# Editing a nanobody against the ribonuclease P protein

The target was the ribonuclease P protein component from Flavobacteriaceae.

Target sequence: MDQSLGIEQRLKNKILIGKLFSQGSSVSKYPLRLVYLKTEHNPETTIKVAVSVSKRSFKKAVDRNRIKRLIREVYRLNKILFTEQVAGESYAFIFLYTGREMPVFDELQNTLVKLSEKFKQQLNT

Starting nanobody, numbered sequentially rather than by an antibody scheme: QLQLVESGGGLVQAGGSMRLSCAASRNIDFVAVGWHRQAPGKQRELVAKIFEDVTIYADSVKGRFTISRDNTKNTVYLQMNSLKVEDTAVYYCAARDLLTLREYWGQGTQVTVSS

Backbone model:
């Protein structure tokens, strides 16, 4: 199933995460920001993904985890919009949720589509 | 704008322990914070970095140093154990705001390890 998001597509590598923090580029469309970095080629996965939610905006862990699950679900169903742009190269992604309210699926999906267009534009420059 | 103020440095005997603090002027949501050090005549080098629960250490300090953060105080700590004379340096707190990609540095705190 080409819409799956398995364990190998989750960003867990501490070294990659560190490089993402220091060297990553970004694109944004409120309430999402994508920070990304091109990584060493990995034929098993194209894009590894993490999600972060502000503890200032959402003090309860249960709310943050709900937001993270929703963003992962929206990404899982739309990941082709990103994987088709990277031409077989490998990337690390972190999505930052910058919104102040609990998100809804349709709004996040529309946001992610627009974010993928900004990602495409920035990669081509 | 993000201001970083280091504290906790000073003189310590080899084998001893010390904790450095880096107080941020605002919340550090979506901010990666780290410690760098510069010994006399040497280039500045990364010591440790933290974002959320992810921590990274230079090989020279693994097992001896621990980086942590307290979001309620907007503060990042470096616990330094089993200190060696070669750990003597000015320690700088540095941050990168992932929303703006801007980088910020503190003024540094001296750590001196005597034999």
């Amino acid at each position: 199933m080409d819409q799956s998001l398995g364990i190998e597509q989750r960003l867990k590598n501490k070294i990659l995460i560190g490089k993402l923090f220091s060297q990553g580029s970004s694109v944004s469309k409120y309430p999402l920001r994508l920070v990304y970095l091109k990584t060493e080629h990995n034929p098993e996965t194209t894009i590894k993904v993490a999600v972060s939610v502000s503890k200032r905006s959402f003090k309860k862990a249960v709310d943050r985890n709900r937001i993270k699950r929703l963003i992962r679900e929206v990404y899982r169903l739309n990941k082709i919009l990103f994987t088709e742009q990277v031409a077989g190269e490998s990337y690390a992604f972190i999505f930052l949720y910058t919104g102040r309210e609990m998100p809804v699926f349709d709004e996040l999906q529309n946001t992610l589509v627009k974010l993928s267009e900004k990602f495409k534009q920035q990669l081509n420059t | 704008q993000l201001q970083l103020v280091e504290s906790g440095g000073g003189l310590v005997q080899a084998g001893g322990s010390m904790r450095l603090s880096c107080a941020a002027s605002r919340n550090i949501d979506f901010v990666a914070v780290g410690w760098h050090r510069q010994a006399p005549g040497k280039q500045r080098e990364l010591v440790a970095k933290i974002f959320e629960d992810v921590t990274i250490y230079a090989d020279s300090v693994k097992g001896r140093f621990t980086i942590s953060r307290d979001n309620t105080k907007n503060t990042v700590y470096l616990q330094m154990n089993s200190l060696k004379v070669e750990d003597t340096a000015v320690y700088y707190c540095a941050a990168r705001d992932l929303l703006t990609l801007r980088e910020y540095w503190g003024q540094g705190t001296q750590v001196t390890v005597s034999s």

All structures and outcomes here were computed, so each verdict reflects a predicted interface and not a measured affinity.

## The binding loops at the target's helix and strands

The first mutant carried Ala32→Phe in CDR1 and scored far below the starting design. The nanobody's Ala32 had rested against Phe21 in a target helix. An aromatic ring needs much more room than a methyl group and may have fitted poorly in this background, but no reliable pose emerged to confirm that. The starting design remained the current lead.

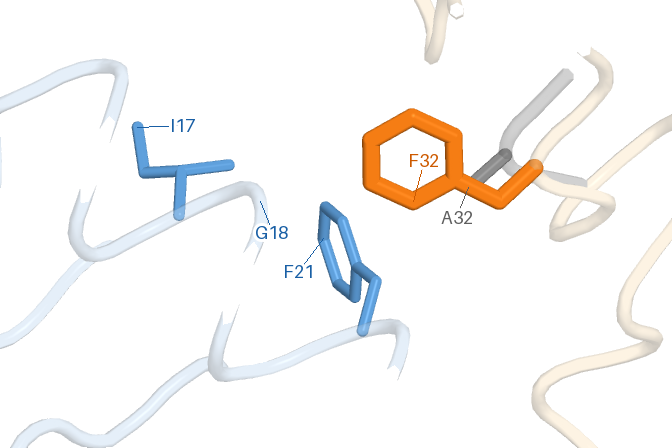
Ala32→Phe is shown with the old side chain in gray, the new one in orange, and target residues Ile17, Gly18 and Phe21 in blue. Each close-up shows one of several predicted models, with close polar atoms joined by dashes; the text counts only contacts that most of the models share.

Pairing Thr55→Pro in CDR2 with Leu99→Ile in CDR3 was computed to be strongly unfavorable. Thr55 had only grazed target Lys14, while Leu99 had made a backbone hydrogen bond to target Arg33. The mutant could not be placed with confidence. Proline restricts the backbone and removes an amide hydrogen, which might have distorted CDR2, but the effects of the two edits could not be separated.

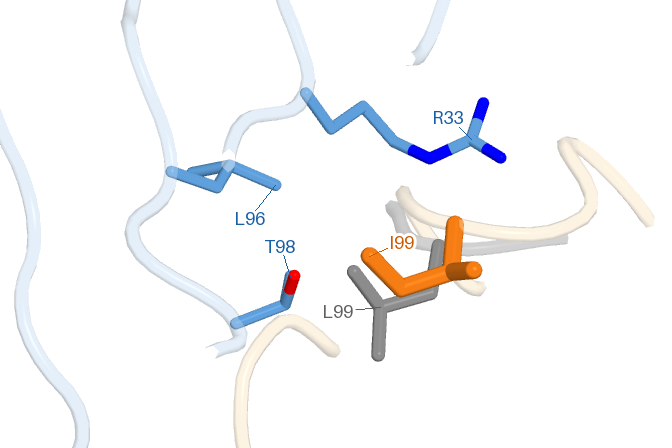
Leu99→Ile is shown beside target Arg33, Leu96 and Thr98.

A mutant combining Phe30→Met, Ile56→Val and Leu99→Tyr, one edit in each CDR, scored far below the current lead. Phe30 had lain against target Ser52, Val53, Ser54 and Leu96, and Ile56 against Lys14 and Gly18 of the target helix. Flexible methionine may have replaced the flat ring poorly, although three edits and an uncertain pose left the cause open.

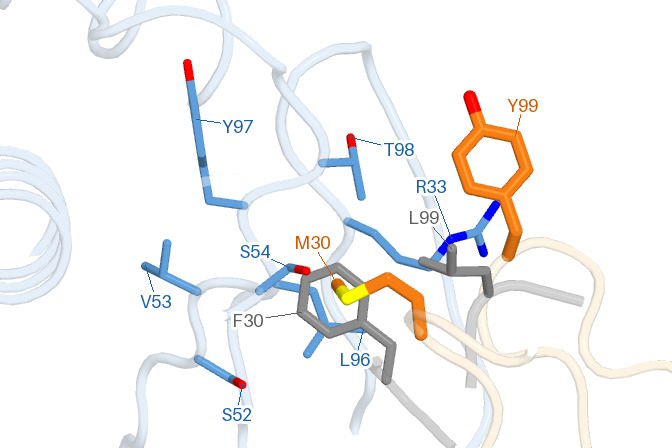
Phe30→Met and Leu99→Tyr appear with target Arg33, Ser52 to Ser54 and Leu96 to Thr98.

## CDR1 and CDR2 around target Ser52 and the helix

Glu52→Asp in CDR2 was computed to be favorable, and this mutant became the current lead. Glu52 had both leaned on target Ser52 and hydrogen-bonded to it. Aspartate, shorter by one methylene, kept the hydrogen bond, and the neighboring nanobody residue Asp53 gained a salt bridge to target Lys55. The shorter side chain probably let the loop settle where both polar interactions were possible.

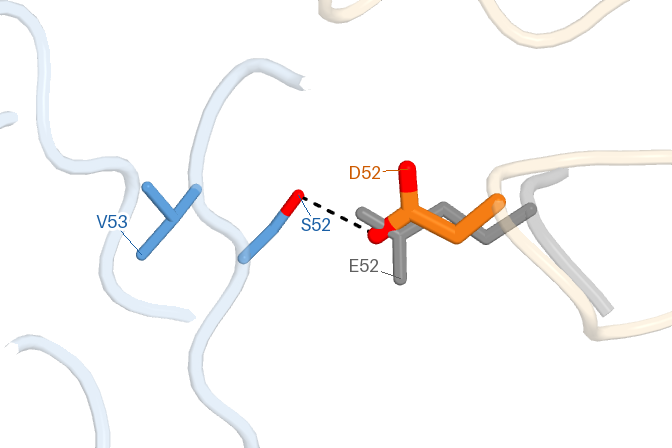
Glu52→Asp is shown next to target Ser52 and Val53.

Together, Phe30→Ile and Thr55→Ile were expected to hurt severely. In the current lead, Phe30 spanned target Ser52 to Ser54 and Leu96 to Thr98, whereas Thr55 hardly reached target Lys14. No dependable pose was found for the mutant. Loss of the ring seemed the likelier cause, because branched isoleucine is hydrophobic but lacks the same broad face.

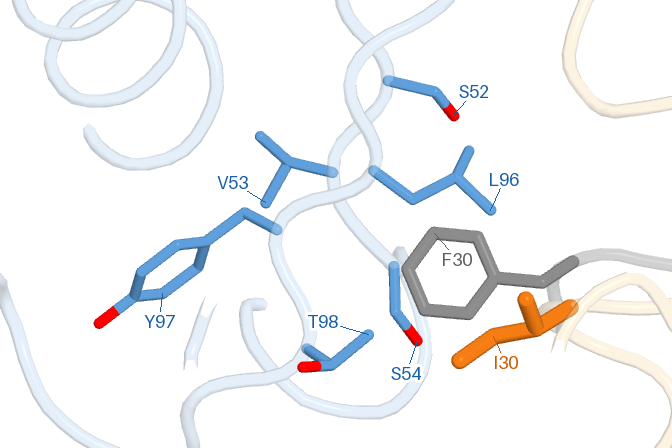
Phe30→Ile is drawn among target Ser52 to Ser54 and Leu96 to Thr98.

Asp53→Glu in CDR2 scored about level with the current lead and was not kept. Either acid formed the salt bridge to target Lys55, suggesting that the flexible lysine could accommodate both lengths. Elsewhere, nanobody Leu101 gained contact with target Ser26, while nanobody Asp29 lost contact with target Arg56.

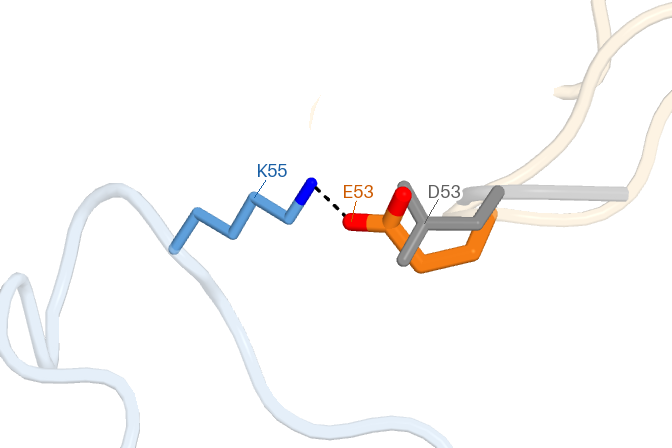
Asp53→Glu is shown with target Lys55.

The combination of Ile28→Leu and Ala32→Phe in CDR1 with Val54→Ile in CDR2 scored above the current lead, and all three edits were carried forward with Asp52. Position 28 had no steady target contact before or after. Phe32 met target Phe21, as alanine had, and Ile54 met target Ile17, as valine had.

The larger side chains may have covered this hydrophobic side of the helix more fully, but the unchanged partners did not show which edit helped. Ala32→Phe had been strongly unfavorable alone in the starting design, so its effect apparently depended on the surrounding sequence.

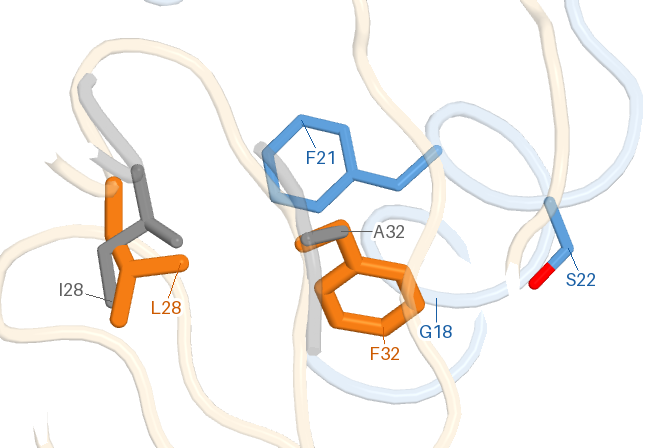
Ala32→Phe and Ile28→Leu appear with target Gly18, Phe21 and Ser22.

Asp52→Asn was computed to be highly unfavorable. Aspartate had hydrogen-bonded to target Ser52, but asparagine scarcely touched it. Nanobody Thr55 also lost a backbone hydrogen bond that it had by then formed with target Lys14, and nanobody Arg96 lost its contact with target Gln23 and its bond to the Gly24 backbone. Since the two side chains are nearly the same size, the charged carboxylate was probably what mattered.

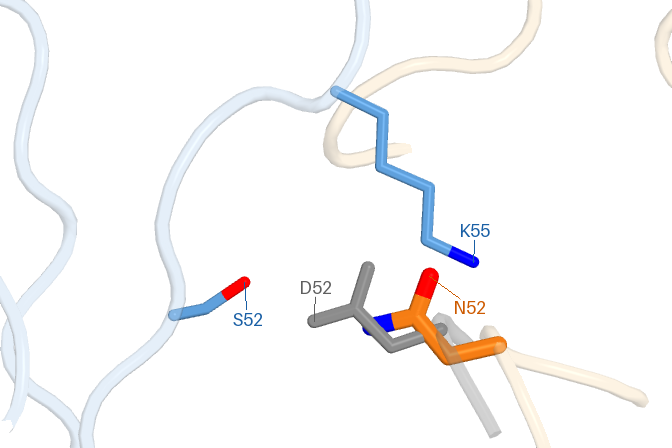
Asp52→Asn is shown beside target Ser52 and Lys55.

## The patches around target Ser54 and Phe21

A mutant with Phe30→Tyr in CDR1 and Arg96→Glu and Leu101→Asn in CDR3 scored far below the current lead. Arg96 had hydrogen-bonded to the backbone of target Phe21, Ser22 and Gly24, and Leu101 had touched target Ser25. Carbonyl oxygens exposed at the end of a helix suit a positive donor such as arginine and would tend to repel glutamate. That was a plausible cause, though the mutant gave no trustworthy pose and the other edits may have contributed.

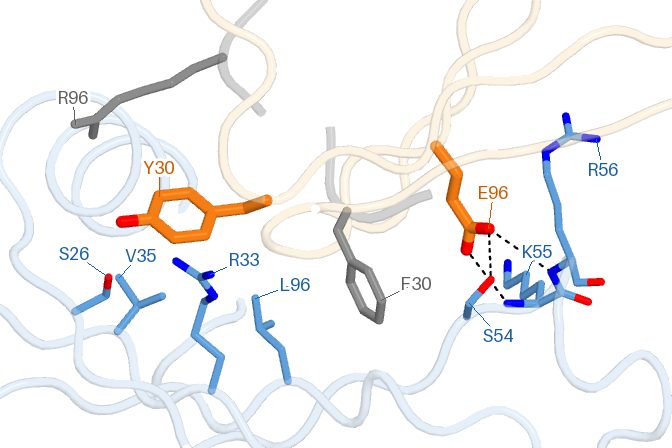
Phe30→Tyr and Arg96→Glu are drawn with target Ser26, Arg33, Val35, Ser54 to Arg56 and Leu96.

Phe30→Ser, Ile56→Thr and Arg96→Gln were jointly expected to hurt a great deal. The edits removed the ring lying between target Ser52 and Leu96, shrank the side chain against target Lys14, and took away the positive charge at the end of the helix. Any of these could have mattered, and the modelled complex was too uncertain to distinguish them.

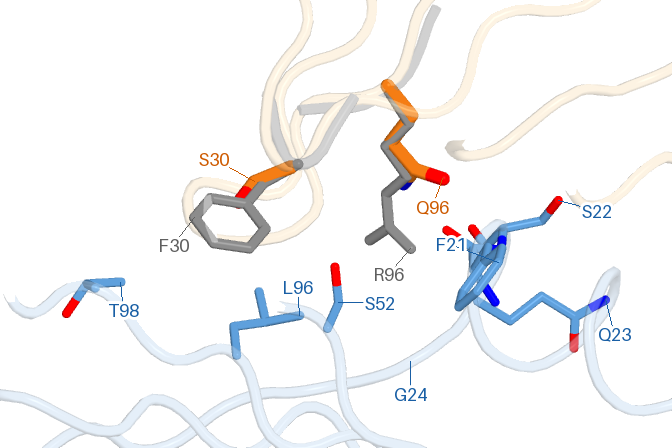
Arg96→Gln and Phe30→Ser are shown, with the mutant laid onto the earlier design's pose, near target Phe21 to Gly24, Ser52, Leu96 and Thr98.

With Phe30→Tyr, Phe51→Lys and Glu103→Gln, the nanobody scored far below the current lead. Phe51 in CDR2 had packed against target Phe21 and Ser52, while Glu103 in CDR3 had only brushed target Ser22. Lysine would bring a charge into a largely nonpolar contact, and tyrosine would need room for its hydroxyl. Without a reliable pose, both explanations remained conjecture.

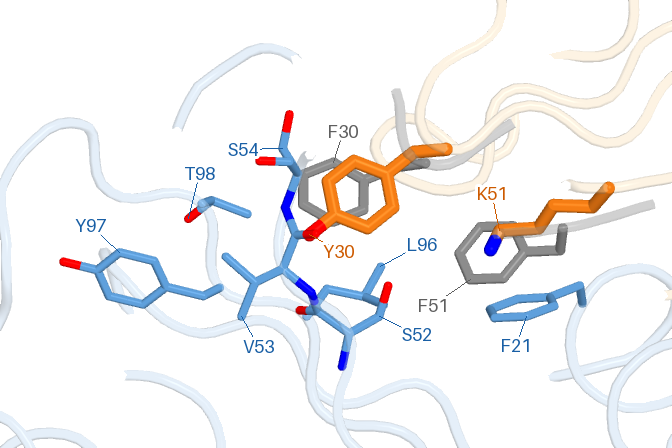
Phe30→Tyr and Phe51→Lys appear with target Phe21, Ser52 to Ser54 and Leu96 to Thr98.

The CDR1 pair Asp29→Glu and Phe32→Asp was computed to be very unfavorable. Glu29 preserved the hydrogen bond and packing with target Ser54 and also reached target Arg56, and Asp32 still lay against target Phe21. The contacts alone therefore did not explain the drop. A likely cost was drawing the Asp32 carboxylate out of water and against a hydrophobic ring, since being close to a residue does not mean being suited to it.

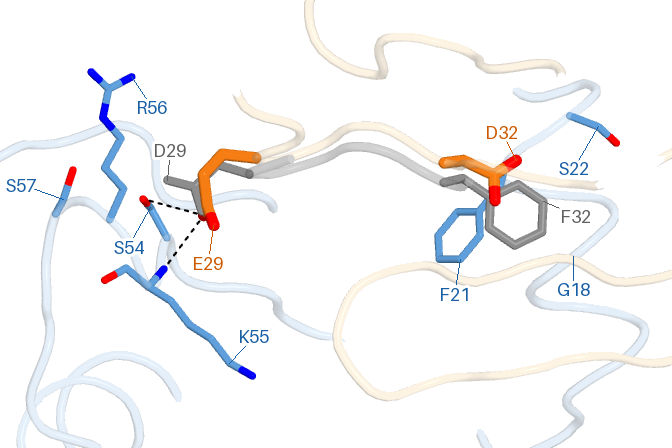
Asp29→Glu and Phe32→Asp are shown with target Gly18, Phe21, Ser22 and Ser54 to Ser57.

Combining Asp29→Asn, Ile56→Gln and Arg96→Trp was expected to hurt badly. Asn29 kept the hydrogen bond to target Ser54, but Gln56 only skimmed target Leu11, Lys12 and Lys14. Trp96 leaned on target Phe21 without any of arginine's bonds to the backbone. The pose shifted, separating nanobody Phe51 from target Phe21 and breaking the hydrogen bonds from Asp52 to target Ser52 and from Thr55 to target Lys14. New hydrophobic contacts with target Ile17 and Leu96 apparently did not compensate.

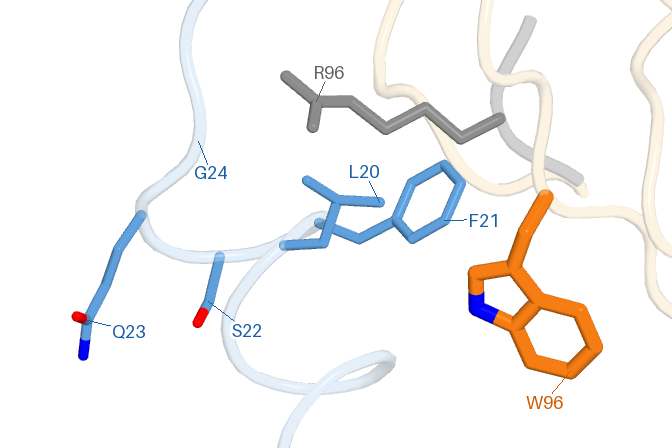
Arg96→Trp is drawn beside target Leu20 to Gly24.

The mutant carrying Asp29→Tyr and Arg96→Pro scored far below the current lead. Tyrosine replaced the small acid bonded to target Ser54 with a bulky ring. Proline could donate none of arginine's hydrogen bonds to the target backbone and might also have bent CDR3. No convincing pose was available to apportion the loss.

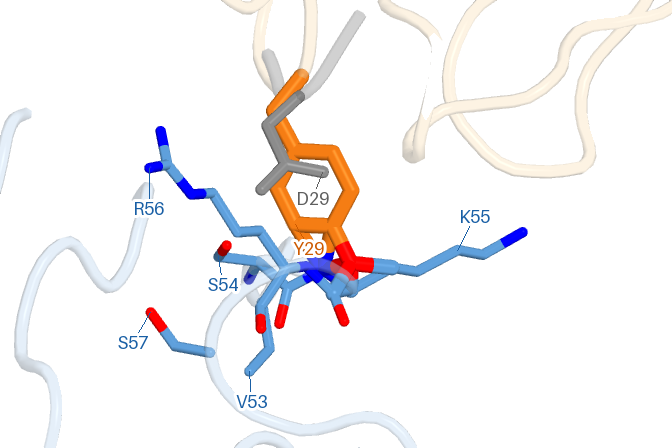
Asp29→Tyr is shown with target Val53 to Ser57.

On its own, Arg96→Trp was computed to be strongly unfavorable. Tryptophan packed against target Leu20 and Phe21 and bonded to the Phe21 backbone, but the bonds to target Ser22 and Gly24 were gone. The nanobody shifted, gaining contacts with target Ile17 and Ile94, while its Phe51 and Leu98 left target Phe21 and its Thr55 lost the bond to target Lys14. This mutant isolated the importance of position 96. A rigid, neutral indole seemed unable to replace the reach and charge of arginine.

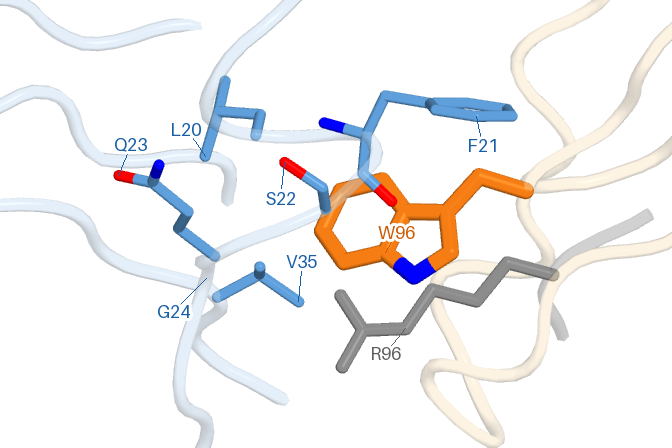
Arg96→Trp appears with target Leu20 to Gly24 and Val35.

## From the target helix to the Arg33 strand

Ile54→Thr with Ile56→Leu in CDR2 scored far below the current lead. Both positions kept their partners, target Ile17 and Lys14 respectively, but contacts changed elsewhere. Nanobody Leu98, for example, exchanged target Phe21 for Leu96, and nanobody Arg96 lost target Gln23. Polar threonine may have matched Ile17 less well than valine or isoleucine, although the altered branching at position 56 could also have been responsible.

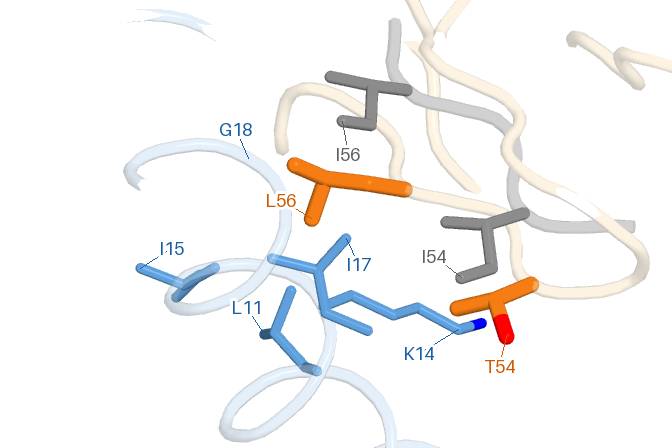
Ile56→Leu and Ile54→Thr are shown with target Leu11, Lys14, Ile15, Ile17 and Gly18.

Leu99→Ile with Glu103→Asp in CDR3 was expected to help, and the mutant became the current lead. Ile99 retained the backbone hydrogen bond to target Arg33 and added packing against that residue. Asp103 had no steady target contact, whereas glutamate had grazed target Ser22. Nanobody Arg96 gave up target Gln23 and Gly24 but stayed bonded to Phe21 and Ser22.

Isoleucine may have fitted better along the aliphatic part of target Arg33. Neither edit was tested alone, however, and Leu99→Ile had earlier been part of a strongly unfavorable pair with Thr55→Pro.

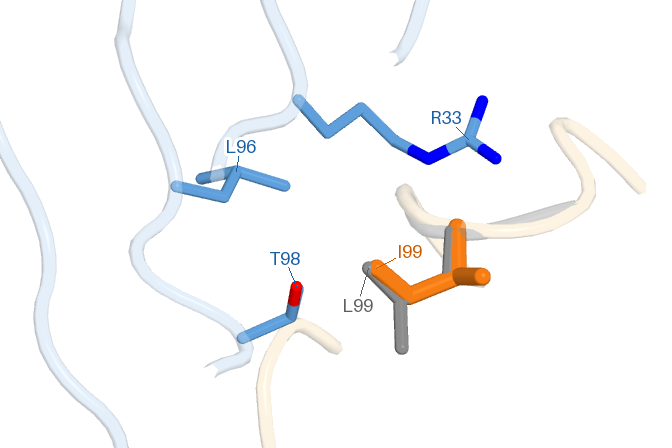
Leu99→Ile is drawn next to target Arg33, Leu96 and Thr98.

Asp52→Ser with Arg96→His was computed to be highly unfavorable, leaving the current lead unchanged. Asp52 had bonded to target Ser52, and Arg96 to the backbone of target Phe21 and Ser22. The shorter, largely uncharged replacements probably could not sustain those bonds, though the mutant's placement was too uncertain to tell.

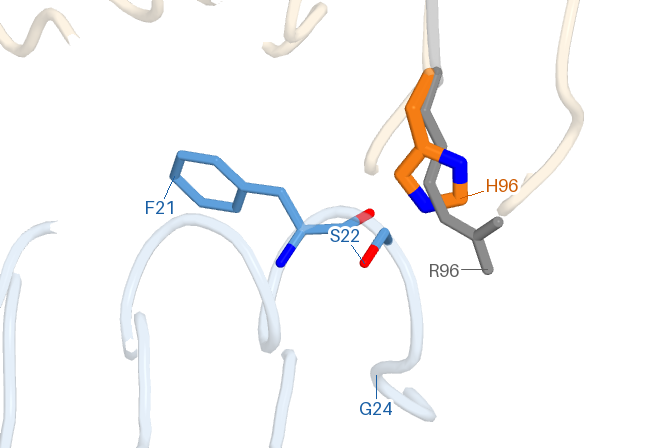
Arg96→His is shown with target Phe21, Ser22 and Gly24.

## The interface as a whole

The best design carried Ile28→Leu, Ala32→Phe, Glu52→Asp, Val54→Ile, Leu99→Ile and Glu103→Asp. It scored far above the starting nanobody, and its interface was predicted with confidence.

Final sequence: QLQLVESGGGLVQAGGSMRLSCAASRNLDFVFVGWHRQAPGKQRELVAKIFDDITIYADSVKGRFTISRDNTKNTVYLQMNSLKVEDTAVYYCAARDLITLRDYWGQGTQVTVSS

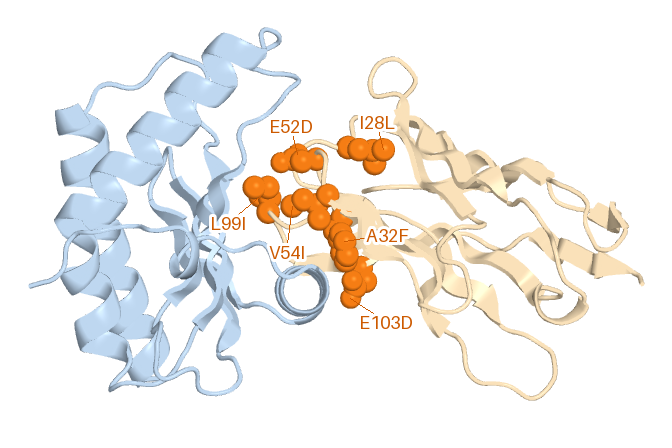
The whole final complex is shown with the target in pale blue, the nanobody in pale orange, and side chains that differ from the start as orange spheres.

The predictions favored a binder that surrounded target Phe21 with hydrophobic side chains, here Phe32, Phe51 and Leu98, and set Ile54 against target Ile17. Phe32 was accepted only alongside Leu28, Asp52 and Ile54. Phenylalanine also appeared to suit binder position 30, between target Ser52 and Leu96. Every mutant that replaced it scored far lower, although each carried other edits too.

Among the binder's polar positions, single edits gave the clearest support to aspartate at 52, facing target Ser52, and arginine at 96, bonding to the backbone at the end of the target helix. Either acid served at 53, opposite target Lys55. The favored design also kept Asp29 bonded to target Ser54, along with backbone bonds from Thr55 to target Lys14 and from Ile99 to target Arg33.

The predictions argued most directly against a neutral amide at binder position 52 and tryptophan at 96. With less certainty, because the edits came in groups, they also disfavored other replacements for Arg96, proline at 55, and charged or polar side chains at the hydrophobic positions 32, 51 and 54.